# Varying a nanobody against a thiol peroxidase

The starting design was a nanobody modelled against a thiol peroxidase, gripping it mainly through CDR2.

Target sequence: MKKISLLSLFLFGIMSYNSTFAQERVITRGVEVSTNGYMPEVGVMAPDFSATDKGMNEVSLSSFKGKKVVLNIFPSLDTPTCALSVRHFNADAASLENTVVLCVSKDLPFAQSRFCSTEGLDRVIPLSVFRSEDFEKNYGLVITEGPMRGLTTRAVIVIDETGKIIYRQLVKNVSEEPDYQKALERLK

Starting nanobody: QVQLVESGGGLVQAGDSLRLSCAASGRTSSIYAMAWFRQAPGKEREFVAAILLAYNVTYYADSVRGRFTISKDNAKNTVNLRMNSLKSEDTAIYYCAASVSRRFSPSDDEEEYDYWGQGTQVTVSS

Folding the sequences together gives this model.
């Protein structure tokens, strides 16, 4: 008497899983490449992660529980597009009650310590995920192909005071800015 | 290892403003967060406000939001609490606290604070 084999169910499950959980696809320097997974969905609790600040100290996303949190995720602070992104969030984040902007990249903390603003970036906190295994594992935003591999792609995630994701945008072309207006409207 | 000294308490009338200061000394570079707590007569000690020093991120109890402002002065190693629109229910002993732990939200339990000052009395008369 043959049971329907566990192998048969296993293969069916694998095929179904692969067809429904494709990696994110983004454009870097005109070429479409994959990320290492799938970005968390709106409506779920944001996965916790540890990041490194400019002083080489570790801080967790959960340390900001009770705040509205914006994750501004980008390839590097050293590009003009990323510098404009930080400036936009700084100008608008300073006017928002109970809101913190975390600028997340794979830049080393040393590069972050050289990134300086006299324009009141107090509510915009640069954080490095260069060694954050939880960020890489749970956010699916690390580029896996081409010259930009190993860097994070460009995305915005808005997290409410309870830690739930209420808005997300994966920027299809990495060199374009996010839709900051939509993200800010979701914070209001 | 860290000492905290509060100052600025006193007697004021309802509607007045008052500024408390907390001076930190010792191994202050290890301090992650500083906070104010208060204890009214016959009540348990309660959270008032906190600040993450490295990030200048602030937290407030609902009862004081919009009236109180916590801030830091890096040059003096102090944290201040500016209290506006004071009410009689703000009467309490105000305690400064500091934490070196980086794994908690400052609005959490007072048990996460490692160092405490002796307190300063604030009395608001009507």

All structures were computed, and every effect on binding came from a calculated score rather than an experiment. Residues are numbered sequentially along each chain, not by an antibody scheme.

Binder L52, Y55 and V57 gathered around target F64. Y55 also hydrogen-bonded to target D53 and lay against target V59 and I125, while V57 reached target K67 and V100. Binder T58 and Y59 made hydrogen bonds to target K67 and S63, respectively. From CDR3, R102 rested against target N57.

## Variant 1

Y55I, R102T and P106S together gave a predicted loss. In CDR2, isoleucine kept some of tyrosine's packing but, lacking a hydroxyl, gave up the hydrogen bond to target D53, a plausible cost. In CDR3, T102 lost target N57, and the nanobody shifted.

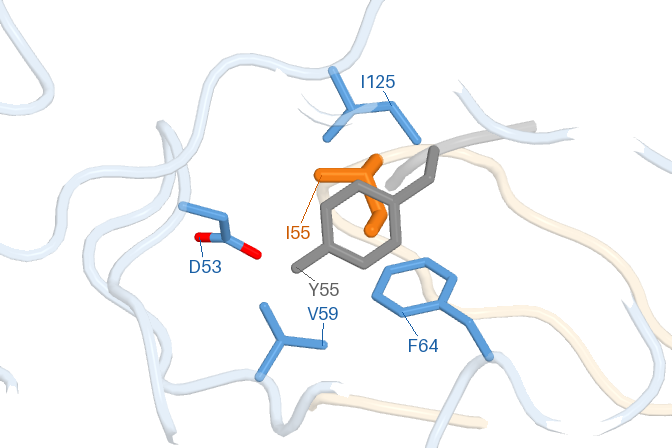
Y55I beside target D53, V59, F64 and I125, with the old side chain gray, the new one orange and target residues blue. Throughout, dashed lines are the polar contacts of just the one model drawn; only those that persist from model to model count as bonds in the text.

## Variant 2

With V57W, S105Y and P106Y, the modelled interaction got far weaker. No reliable binding position emerged. Binder V57 had fitted among target F64, K67 and V100, and the two CDR3 residues had only skimmed the surface, so three large rings may have crowded the interface.

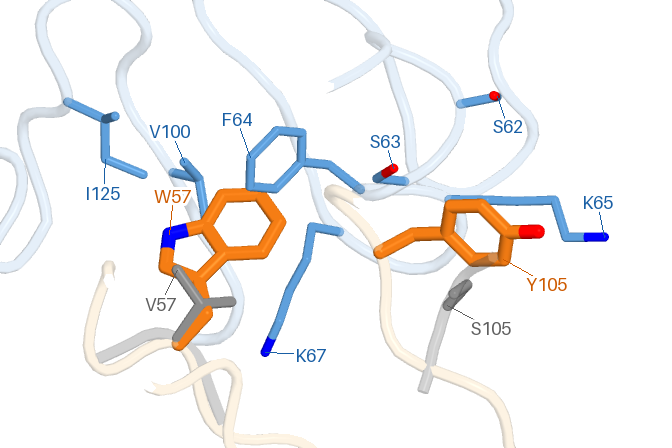
V57W and S105Y laid onto the earlier pose, near target S62, S63, F64, K65, K67 and V100.

## Variant 3

A54R with Y59W outperformed the start in silico, and both CDR2 substitutions were carried forward. Binder Y59 had bonded to the backbone of target S63. Tryptophan bonded to that of target K65 instead and spread across target F64, G66 and K67, a stretch that seemed to suit a broad ring with a hydrogen-bond donor. R54 reached target N57, where alanine had no lasting contact, so either change could have helped.

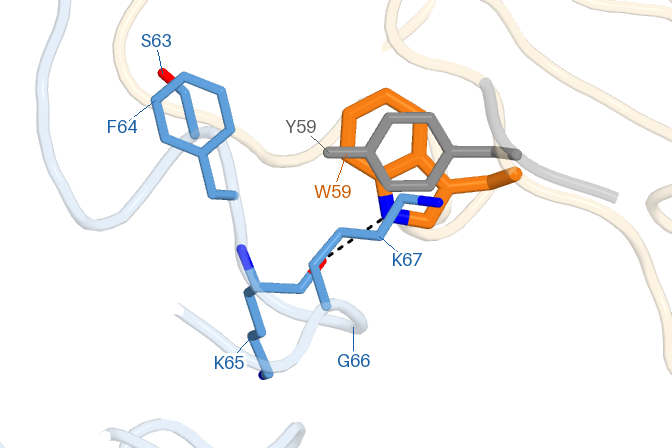
Y59W beside target S63, F64, K65, G66 and K67.

## Variant 4

L52A, Y55R and F104Y were far inferior by the score to the best design so far. The complex could not be modelled with confidence. Shortening binder L52 probably uncovered target F64, and although arginine might pair with target D53, it would be a poor substitute for Y55's ring against target V59 and I125.

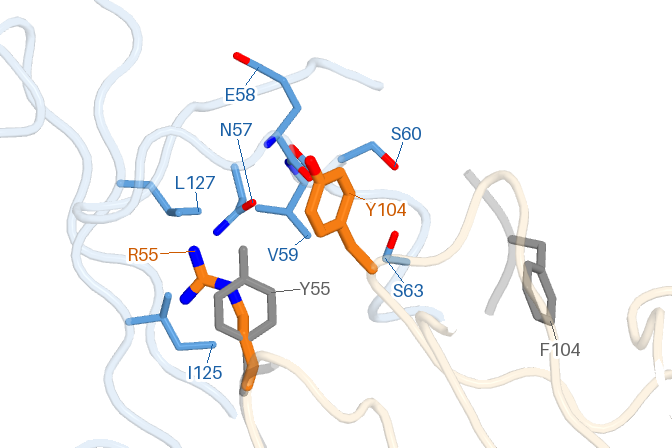
Y55R and F104Y laid onto the earlier pose, near target N57, E58, V59, S60, S63 and I125.

## Variant 5

The CDR3 substitutions R103W, F104T and P106G left the modelled interaction about unchanged and were not kept. Binder W103 gained a backbone hydrogen bond to target S63, and R102 engaged target E58, V59 and S60. Binder S105 let go of target K65, perhaps cancelling those additions.

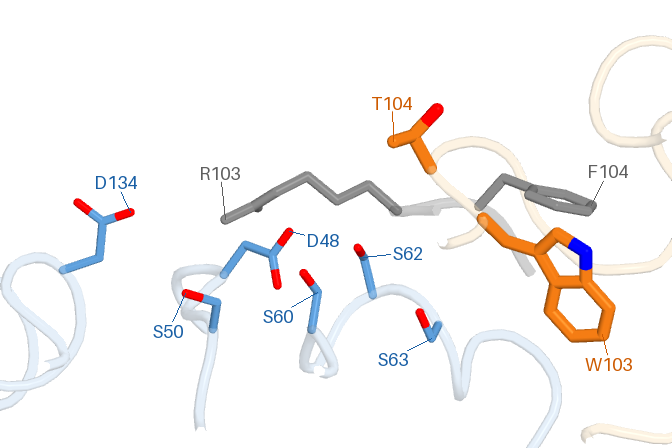
R103W and F104T near target S50, S60, S62 and S63.

## Variant 6

W59Y and P106S produced a large predicted loss. The restored tyrosine returned to the backbone of target S63, giving up target F64 and the bond to target K65. Binder S105 also lost target K65. This supported tryptophan at 59, though replacing the rigid proline may have contributed.

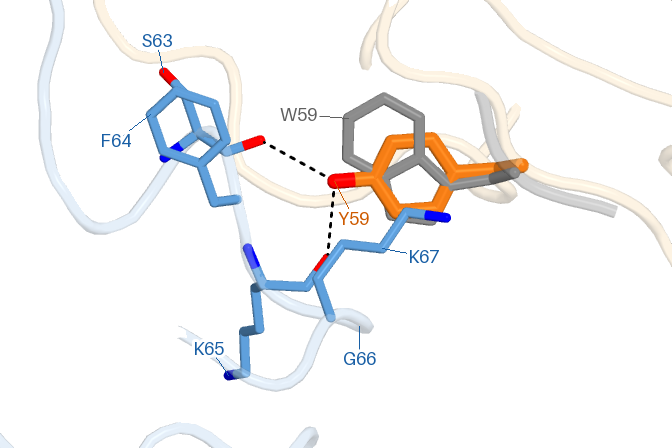
W59Y beside target S63, F64, K65, G66 and K67.

## Variant 7

V57Y with S105T underperformed heavily in silico. No dependable complex was predicted. Tyrosine may have been too bulky for binder V57's place by target K67 and V100, or threonine's extra methyl may have disturbed S105's bond to the backbone of target K65.

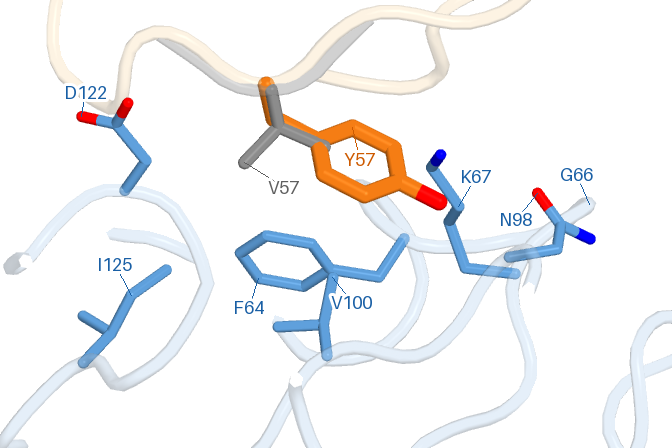
V57Y laid onto the earlier pose, near target F64, K67, V100 and I125.

## Variant 8

Y32F, S101N and P106G brought a predicted gain, and all three were carried forward. In CDR1, losing the hydroxyl traded a hydrogen bond to target S63 for packing against target V59 and S63. The backbone of binder F104 now bonded to target S63, which suggested that the serine had been freed for CDR3. Neither N101 nor G106 made steady contact, so the contacts did not reveal their roles.

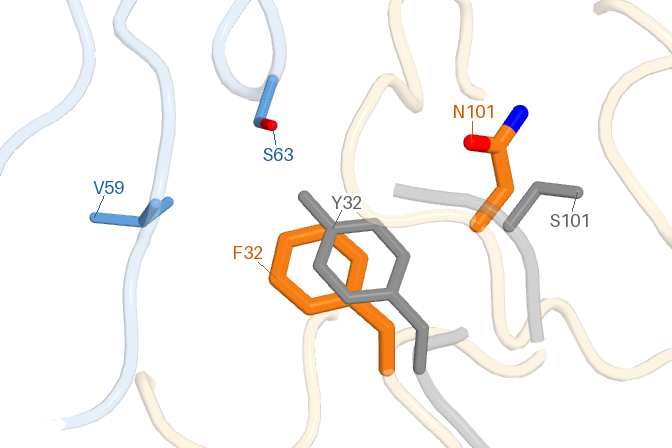
Y32F beside target V59 and S63.

## Variant 9

The modelled interaction became much weaker with V57Y, W59T and S105N. The nanobody could not be placed reliably. Threonine was probably too small to replace binder W59 across target F64, G66 and K67. As before, a ring at binder position 57 came with a change at 105, leaving their effects entangled.

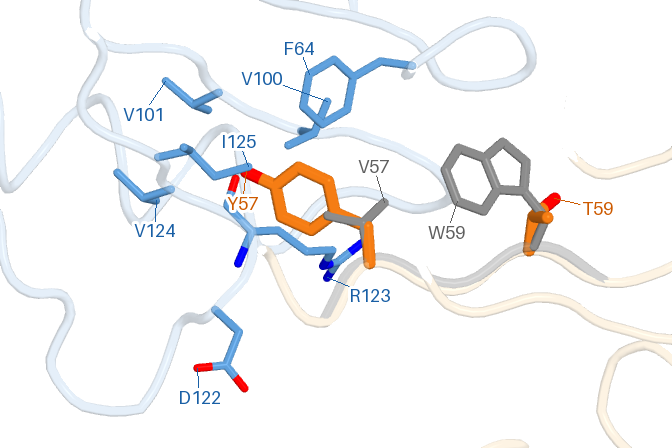
V57Y and W59T laid onto the earlier pose, near target F64, V100, D122, R123 and I125.

## Variant 10

R103W, F104T and S107H were superior by the score and joined the best design so far. The nanobody repositioned. Where arginine had made no lasting contact, binder W103 formed backbone-to-backbone bonds with target E58 and S60, like a paired strand, bonded to target S63 and covered target S63 and F64. T104 traded phenylalanine's backbone bond to target S63 for one to target S60, and H107 newly met target K65.

The same changes at 103 and 104 had brought no gain in variant 5, so their value apparently depended on binder F32, N101 or H107.

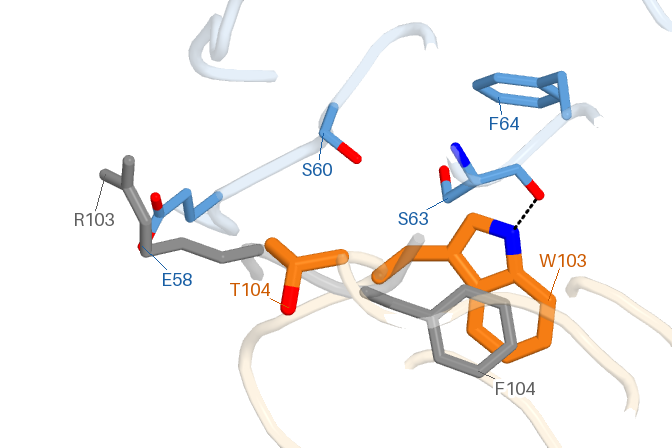
R103W and F104T beside target E58, S60, S63 and F64, with the old binder laid onto the new pose.

## Variant 11

V57E and N101K led to a large predicted loss. Binder E57 replaced valine's packing against target R123 with salt bridges to target K67 and R123. However, the nanobody moved, K101 lost asparagine's backbone pairing with target E58, and binder Y55 lost its pairing with target R123. The charge pairs seemingly could not compensate.

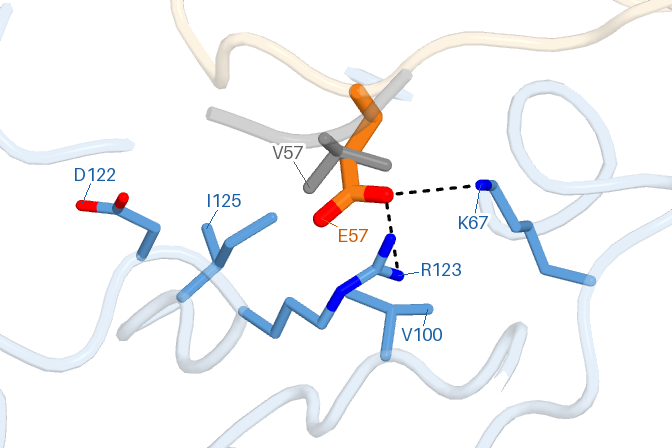
V57E beside target K67, V100, D122, R123 and I125.

## Variant 12

N101Q with T104N underperformed in silico. Both substitutions were chemically mild, yet both CDR3 positions lost their hold on target E58, and 104 lost target S60 too, as the nanobody shifted. Backbone pairing here probably depended on side-chain shape, such as threonine's strand-favoring branch.

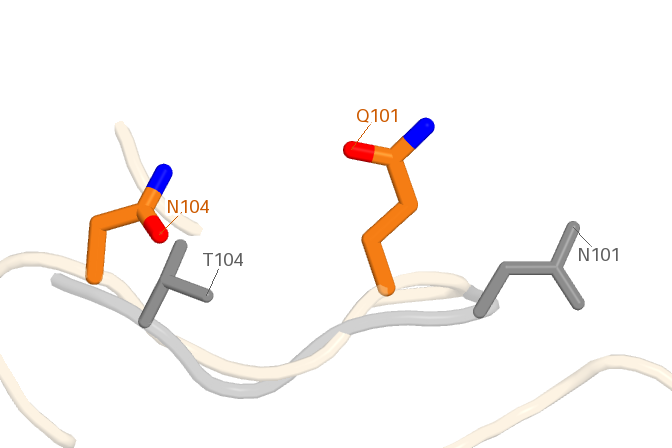
T104N and N101Q, with the old binder laid onto the new pose and no target residue close enough to draw.

## Variant 13

W59D, R102H and T104L were far inferior by the score. The prediction settled on no trustworthy arrangement. Aspartate might attract the target's lysines, but could hardly replace binder W59's packing against target F64 and K67. Leucine may also have unsettled T104's fit along target E58 and S60.

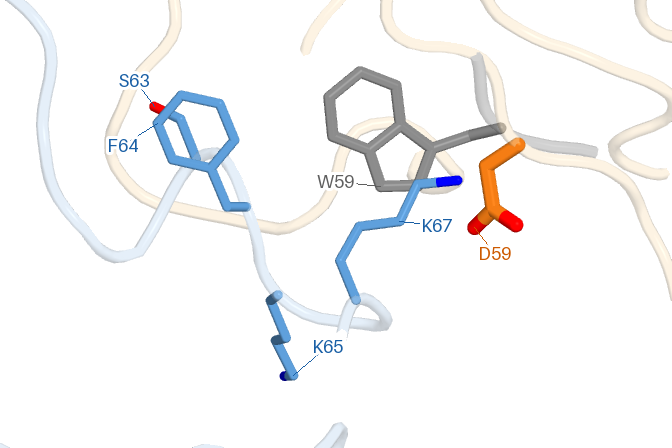
W59D near target S63, F64, K65 and K67.

## Variant 14

With F32Y, N56D and R102Y, the modelled interaction weakened sharply. In CDR2, N56 had hydrogen-bonded to target D122, whereas aspartate set two negative charges together. Binder Y32 reclaimed target S63, and Y102 added packing against target S50, E58 and S60, but binder N101 and W103 lost their backbone bonds to target E58. Repulsion and lost pairing were both plausible causes.

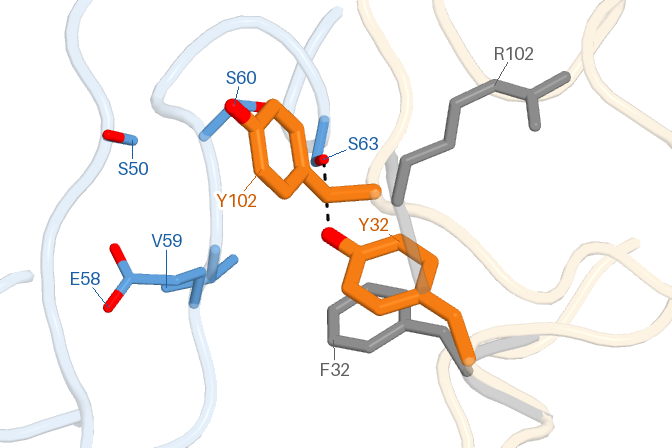
F32Y and R102Y near target S50, E58, V59, S60 and S63, with the old binder laid onto the new pose.

## Variant 15

R102N and W103L scored about level with the best design so far and were not kept. In a shifted complex, binder L103 lost target F64 and the pairing with target E58 and S60. N102, replacing an arginine that only grazed the target, bonded to the backbones of target E58 and S60, apparently satisfying the same strand another way.

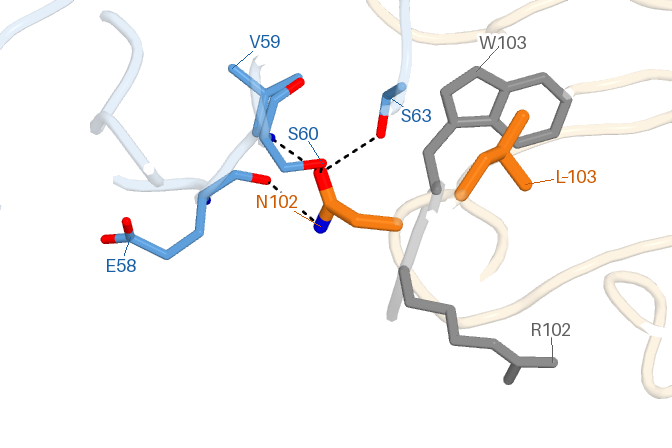
W103L and R102N beside target E58, V59, S60 and S63, with the old binder laid onto the new pose.

## Variant 16

A large predicted loss followed F32V, Y55D and R102G. No credible docking was found. Aspartate at binder position 55 would face target D53 with a like charge, and removing both rings probably sacrificed packing against target V59 and I125.

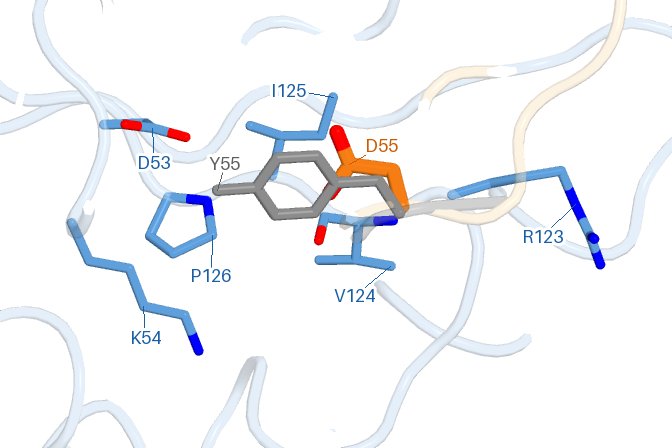
Y55D laid onto the earlier pose, near target D53, K54, R123 and I125.

## Variant 17

L52Y, Y55F and R102S underperformed by a wide margin in silico. Binder Y52 stayed on target F64 and took over the hydrogen bond to target D53, while F55 lay against target K54, I125 and P126 without pairing with target R123. S102 bonded to target S60, but binder N101 lost target E58. Supplying the hydroxyl from another position did not appear to be enough.

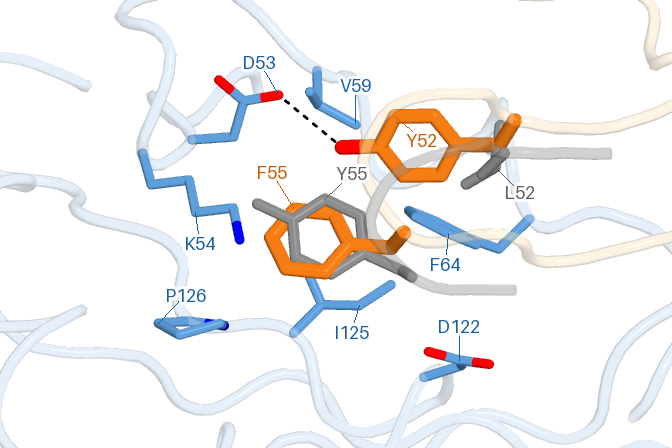
Y55F and L52Y beside target D53, K54, F64, I125 and P126.

## Variant 18

R102I and G106S were inferior by the score. Binder I102 added packing against target E58 and V59, but S106 lost glycine's light contact with target S63 and K65. The nanobody moved and binder Y55 unpaired from target R123, which may have outweighed the added packing.

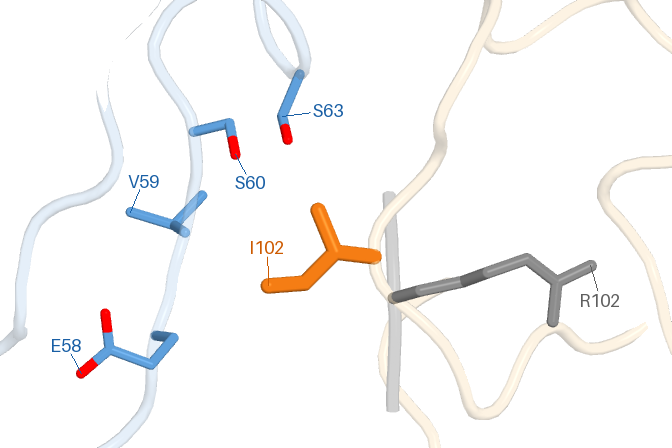
R102I near target E58, V59, S60 and S63, with the old binder laid onto the new pose.

## The resulting design

Variant 10 was the best overall, with a confidently modelled interface and a large predicted gain over the start. It carried Y32F, A54R, Y59W, S101N, R103W, F104T, P106G and S107H.

Final nanobody: QVQLVESGGGLVQAGDSLRLSCAASGRTSSIFAMAWFRQAPGKEREFVAAILLRYNVTWYADSVRGRFTISKDNAKNTVNLRMNSLKSEDTAIYYCAASVNRWTSGHDDEEEYDYWGQGTQVTVSS

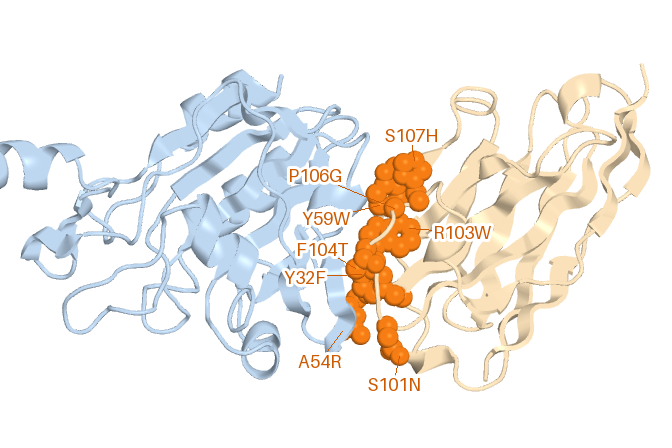
The final complex, with the target pale blue, the binder pale orange and side chains that differ from the start as orange spheres.

## What the target wants

Substitutions were always made in groups, so preferences at single positions remain inferences. In CDR2, the predictions favored binder L52 and W59 covering target F64, with W59 also bonding to the backbone of target K65. They favored tyrosine at 55, offering a hydroxyl to target D53 and a ring to target I125, along with a neutral hydrogen-bonding N56 facing target D122 and a compact V57.

Elsewhere, they favored binder F32 against target V59 and a CDR3 whose backbone paired with target E58 and S60. N101, W103 and T104 achieved this, though N102 with L103 scored similarly. Binder H107 and D108 met target K65, the latter through a salt bridge.

The predictions argued against rings at binder position 57, smaller residues at 59, acids facing target D53 or D122, and serine at 106. Added salt bridges or packing brought no predicted gain when the existing backbone pairing was lost.